Redesigning a nanobody against a Shewanella orphan protein

The target is an orphan protein from Shewanella, or possibly one domain of it: MNEQQMQLTLLARLEPGCLGPDGLSHIAAFCALAQRSVQALAPGVCQWRLEPRLDKTLPELEFSIANRQLSREQADRYLELFDLEIDSLEERFHTKIAQLINQFLARQG

The starting binder is a 113-residue nanobody: EVQLVESGGGVVQPGGSLRLSCVASRIGYILEMVAWYRQTPGNQRDWLATILTGANTVYADSVKGRFTVSRDNAKNTVYLQMNSLRPEDTALYYCRDVLANYWGQGTLVTVSS

Residues are numbered sequentially along each chain, without an antibody scheme. The site is largely helical. The target's Met6, Tyr78 and Leu81 offer a hydrophobic surface to the binder's three CDR loops and framework Trp47. The target's Arg68 and Glu80 form salt bridges with the binder's Glu32 and Arg96, and its Arg77 lies against CDR3.

All structures and binding outcomes here are predictions from modeled interfaces, not measurements. Each mutant is compared with the parent sequence, the best design up to that point. Substitutions are always in the binder.

The Val98Leu mutant shows much better predicted binding. This CDR3 position keeps its backbone hydrogen bond to the target's Arg77 but stops packing against it. Elsewhere, binder Leu99 gains a backbone hydrogen bond to target Gln74, and Met33 and Trp47 reach target Ile65 and Phe82, while contacts with Tyr78, Leu81 and Leu70 are lost. Leucine branches farther from the backbone than valine, which may let the loop settle differently. This becomes the parent sequence.

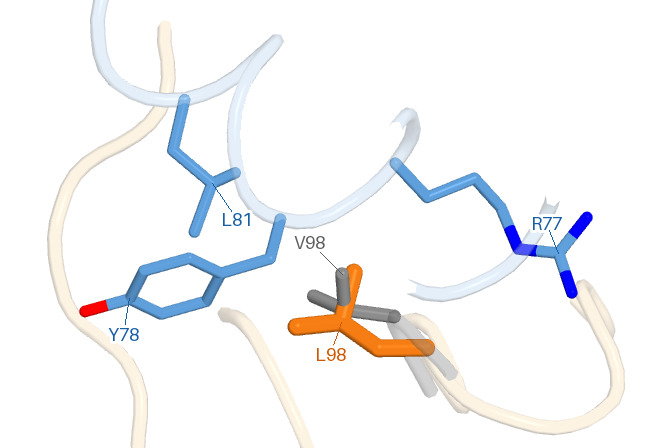
Val98Leu beside target Arg77, Tyr78 and Leu81, with the old side chain gray, the new one orange and target residues blue. Here and below, any dashes link polar atoms that lie close in one sampled model; some don't hold up in repeat predictions, and the text doesn't count them.

What Asn56Asp does in the model is leave binding about as it was. Both side chains rest against the target's Met6, so this CDR2 position seems to tolerate a negative charge. The parent sequence stays.

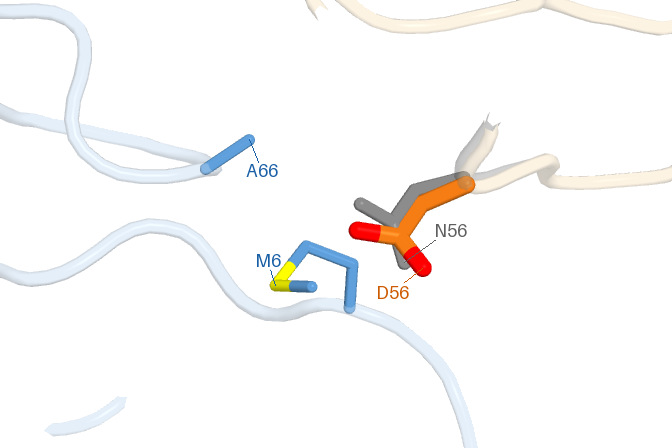
Asn56Asp with target Met6 and Ala66.

With Val58Ile and Ala100Gln, the modeled complex seems about as tightly bound. In CDR2, residue 58 trades the target's Gln5 for Tyr78 and keeps Phe82, which the binder's Trp47 loses. In CDR3, Gln100 only grazes target Gln74 and Arg77. The exchanges may cancel out, and neither substitution is kept.

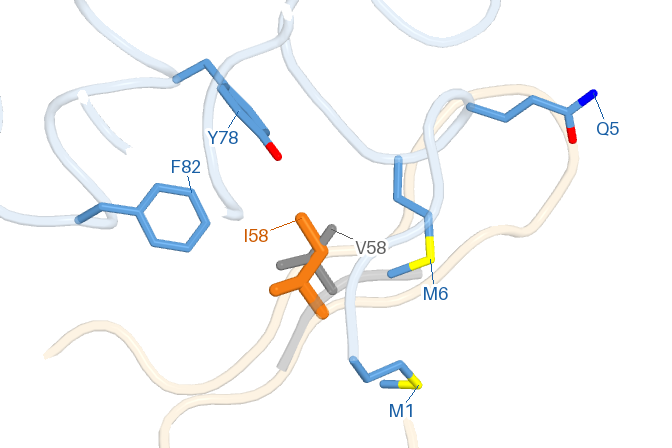
Val58Ile with target Gln5, Met6, Tyr78 and Phe82.

If the binder carries Glu32Asp and Asn56Asp, it is predicted to bind far less strongly. Asn56Asp alone is neutral, which points to CDR1 position 32. The shorter aspartate keeps the salt bridge to the target's Arg68 but no longer lies against that side chain, so reach seems to matter as well as charge. Added contacts at binder Leu98 do not rescue the mutant.

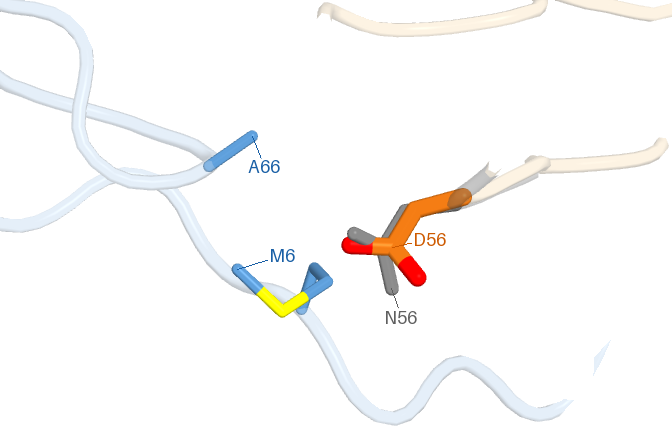
Asn56Asp beside target Met6 and Ala66.

Compared with the parent sequence, the Leu98Ile mutant shows a large loss of predicted affinity. Isoleucine keeps the backbone hydrogen bond to the target's Arg77 and also packs against it, while binder Met33 shifts from target Ile65 back to Tyr78. Both features recall the starting valine, suggesting that a branch next to the backbone suits this loop poorly. Leucine stays.

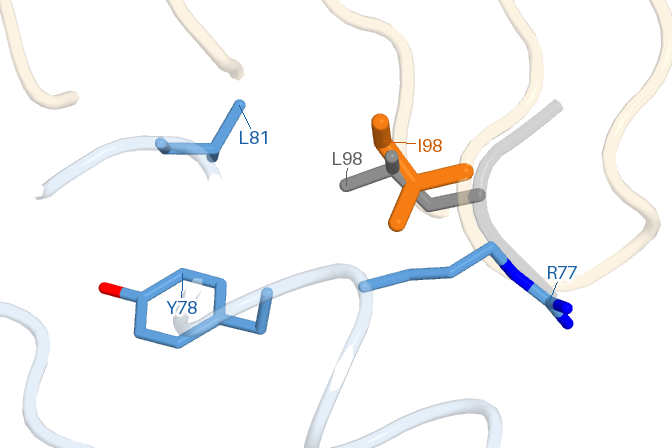
Leu98Ile with target Arg77, Tyr78 and Leu81.

Next come Leu52Ile and Leu98Ile, and binding drops sharply, per the model. No reliable arrangement of the complex emerges. The parent's CDR2 Leu52 touches target Met6, Ile65 and Tyr78, but Leu98Ile is already costly alone, so this discarded pair says little about position 52.

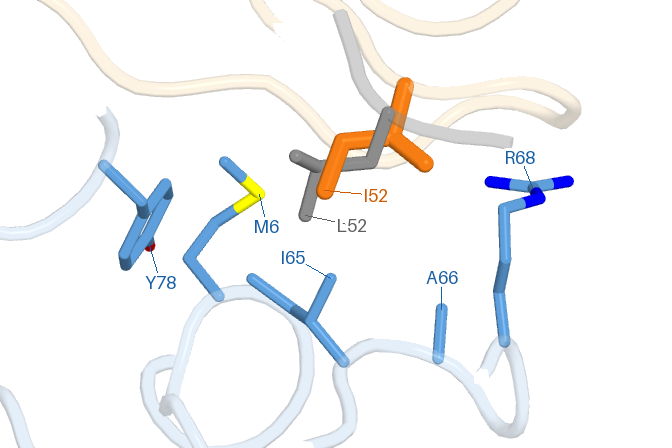
Leu52Ile with target Met6, Ile65 and Tyr78.

The mutant combining Thr50Glu, Leu99Trp and Asn101Phe shows much poorer predicted binding. The model cannot place it with confidence. It puts a CDR2 charge near the target's hydrophobic Leu81, and large rings where CDR3 meets Gln74 and Arg77. Any of these could be responsible, and none is kept.

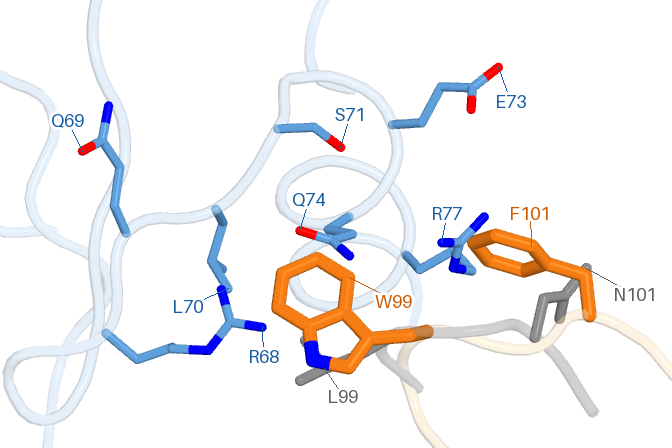
Leu99Trp and Asn101Phe laid onto the parent's pose, near target Leu70, Gln74 and Arg77.

What Ala55Gly, Thr57Ser and Leu98Val do together is greatly reduce predicted binding. The two smaller CDR2 residues merely brush the start of the target chain. With valine back, the backbone hydrogen bonds from binder residues 98 and 99 to target Arg77 and Gln74, respectively, disappear. The reversion is the likeliest cause, given the first mutant, and the set is dropped.

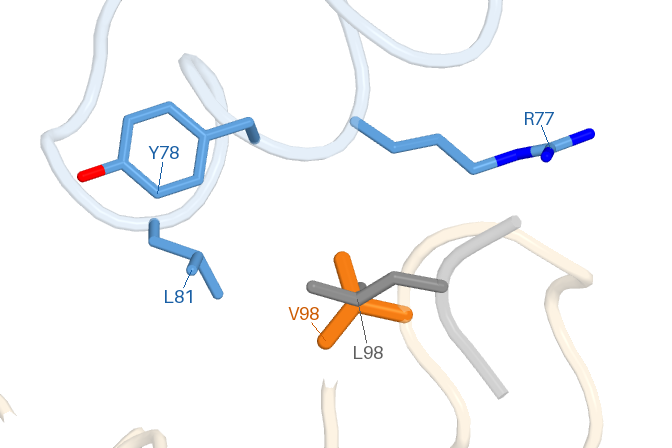
Leu98Val with target Arg77, Tyr78 and Leu81.

With Leu52Tyr, the modeled complex seems far more loosely bound. Its geometry is uncertain, but leucine sits among the target's Met6, Ile65 and Tyr78, where a rigid ring with a polar tip may not fit. The parent sequence stands.

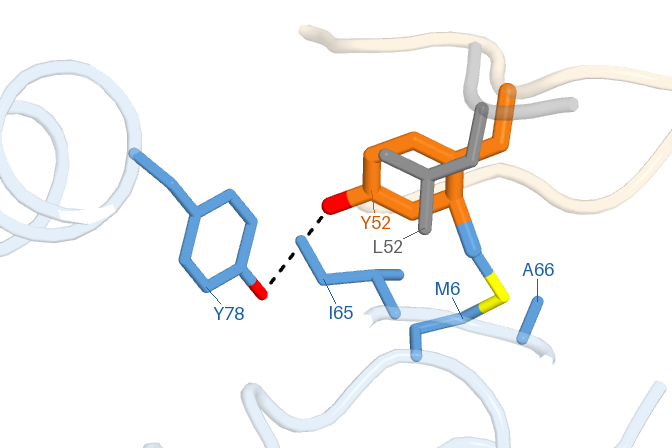
Leu52Tyr with target Met6, Ile65 and Tyr78.

If the binder is given Tyr59Met and Asn101Tyr, it is expected to bind much less strongly. No dependable pose is found. CDR2 Tyr59 has no steady target contact, whereas Asn101 lies against the target's Arg77. An aromatic residue at 101 again accompanies a loss, though never in isolation. Both substitutions are dropped.

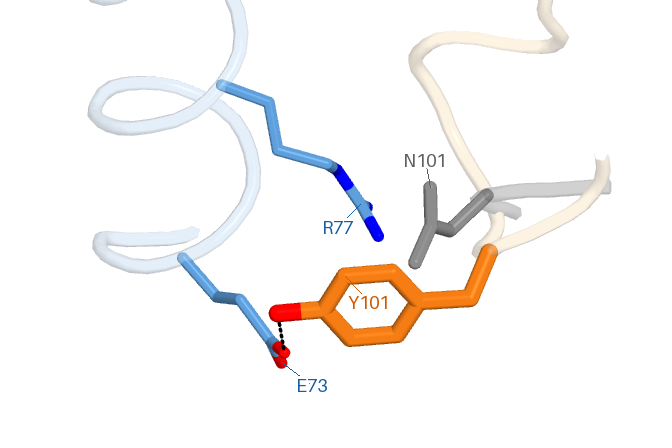
Asn101Tyr with target Glu73 and Arg77.

Relative to the parent sequence, the Arg96Gln mutant shows a large loss of computed affinity. Its placement is unresolved. The CDR3 arginine pairs with the target's Glu80 but also sits near the like-charged Arg77. Neutral glutamine removes both effects, so the salt bridge apparently outweighs the repulsion. Arginine stays.

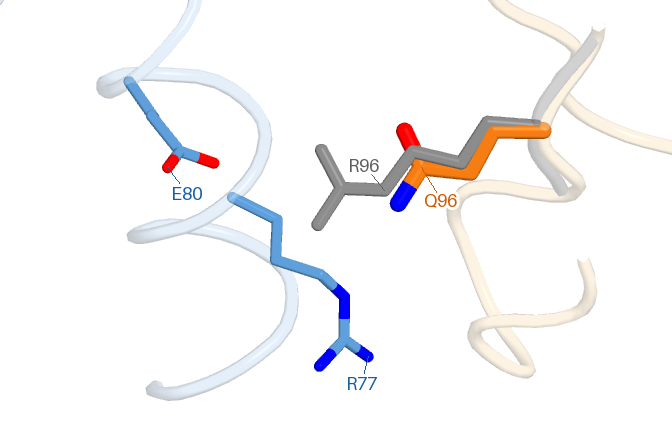
Arg96Gln laid onto the parent's pose, near target Arg77 and Glu80.

Thr50His, Thr53Ile and Arg96Ile are tried together, and modeled binding falls steeply. Again the complex cannot be placed reliably. The two CDR2 threonines only skim the target, at Leu81 and at Ala66 and Arg68. Losing the bridge to target Glu80 could suffice, so the other substitutions cannot be judged. None is retained.

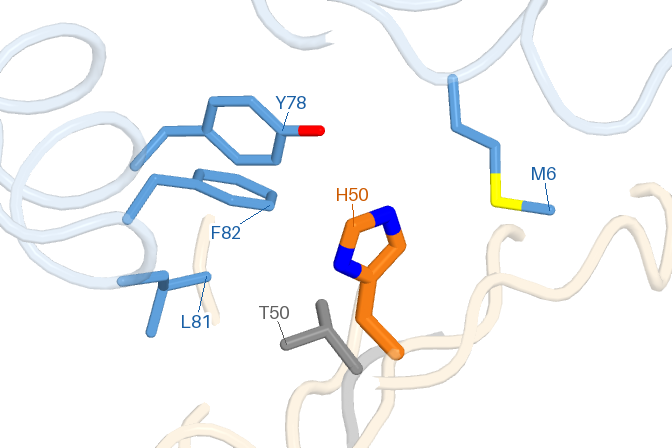
Thr50His with target Met6, Tyr78, Leu81 and Phe82.

The mutant with Thr50Phe, Leu52Ile and Ala55Gly shows better predicted binding. Where threonine hardly reaches the target's Leu81, phenylalanine lies against Met6, Tyr78 and Leu81. Binder Ile52 keeps only Met6, Gly55 makes no steady contact, and Leu98 now nestles against target Arg77 and Tyr78. Filling a hydrophobic gap with the ring is a plausible explanation, though no mutant isolates it. All three enter the parent sequence.

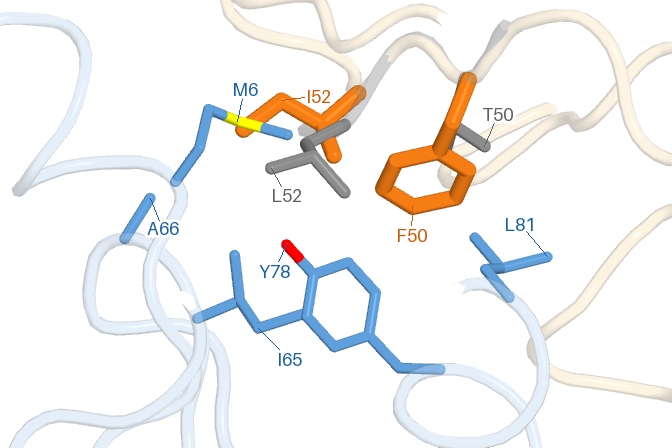
Leu52Ile and Thr50Phe with target Met6, Ile65, Tyr78 and Leu81.

What Asn56Ala, Val58Pro and Leu98Phe do is reduce predicted binding. Positions 56 and 58 keep their partners, and Phe98 additionally reaches the target's Leu81. However, binder Leu99 loses its backbone hydrogen bond to target Arg77, and Phe50 loses Met6. The larger ring may displace its neighbors, or proline may distort CDR2. The parent sequence is unchanged.

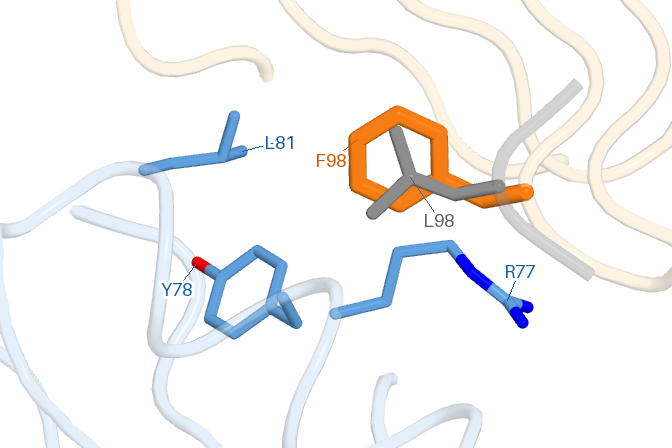
Leu98Phe with target Arg77, Tyr78 and Leu81.

With Ile52Val, Val58Ser and Leu98Gly, the modeled complex seems much more loosely bound. No trustworthy structure results. Each substitution strips hydrophobic bulk from a position facing the target's Met6, Phe82 or Tyr78, probably leaving gaps. The mutant is set aside.

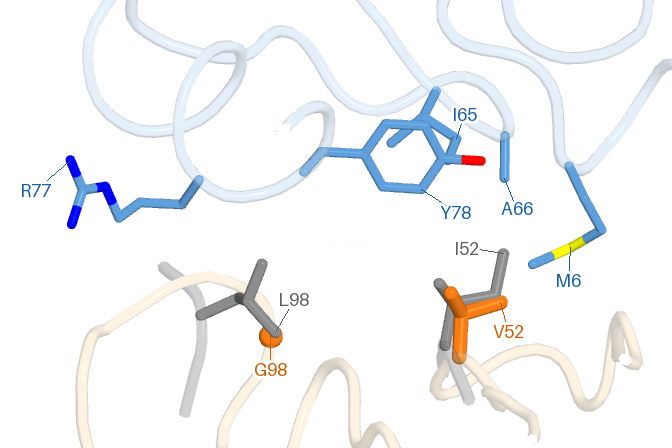
Leu98Gly and Ile52Val with target Met6, Arg77 and Tyr78.

If the binder receives Val58Leu and Ala100Gln, it is predicted to bind more strongly. Leu58 keeps the target's Met6 and exchanges Phe82 for Asn2 and Tyr78, while binder Asn56 gains a hydrogen bond to target Glu3. Gln100 stays at the fringe. The contacts point toward leucine's longer reach, but the earlier Val58Ile pairing had a different parent, so the credit remains shared. Both are carried forward.

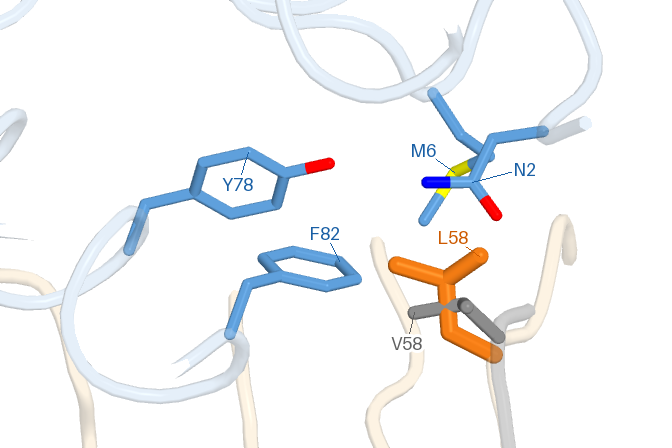
Val58Leu with target Asn2, Met6, Tyr78 and Phe82.

Against this parent sequence, the mutant carrying Leu58Val, Leu98Val and Gln100Ala shows a large loss of predicted affinity. Val58 returns to the target's Met6 and Phe82, Val98 loses Tyr78, and the hydrogen bond to Glu3 disappears. This reverses two earlier gains at once, and the parent sequence is kept.

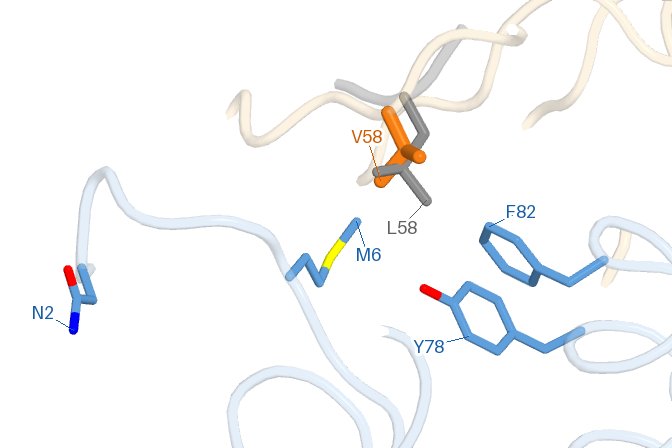
Leu58Val with target Asn2, Met6, Tyr78 and Phe82.

The best design carries Thr50Phe, Leu52Ile, Ala55Gly, Val58Leu, Val98Leu and Ala100Gln. It has a confidently modeled interface and is predicted to bind far better than the start: EVQLVESGGGVVQPGGSLRLSCVASRIGYILEMVAWYRQTPGNQRDWLAFIITGGNTLYADSVKGRFTVSRDNAKNTVYLQMNSLRPEDTALYYCRDLLQNYWGQGTLVTVSS

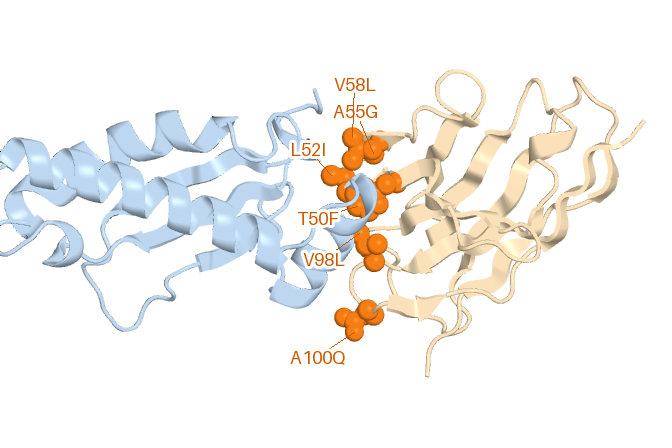
The final complex, with the target pale blue, the binder pale orange and side chains that differ from the start as orange spheres.

For this target, the predictions favor hydrophobic cover over Met6, Tyr78 and Leu81, supplied by binder Phe50, an aliphatic residue at 52 and Leu58, with Trp47 alongside. They most clearly favor leucine at binder position 98, in a loop whose backbone hydrogen bonds to target Gln74 and Arg77. They also favor keeping long charged side chains, Glu32 for the target's Arg68 and Arg96 for its Glu80. Binder position 56 tolerates aspartate, although asparagine makes the final hydrogen bonds to target Glu3 and Gln5.

The predictions disfavor valine or isoleucine at 98, tyrosine at 52, a shortened acid at 32 and a neutral residue at 96. Aromatic residues at 98, 99 or 101, polar replacements at 50 and shrinking the hydrophobic side chains also fare poorly, but only in combinations, so those warnings are less certain.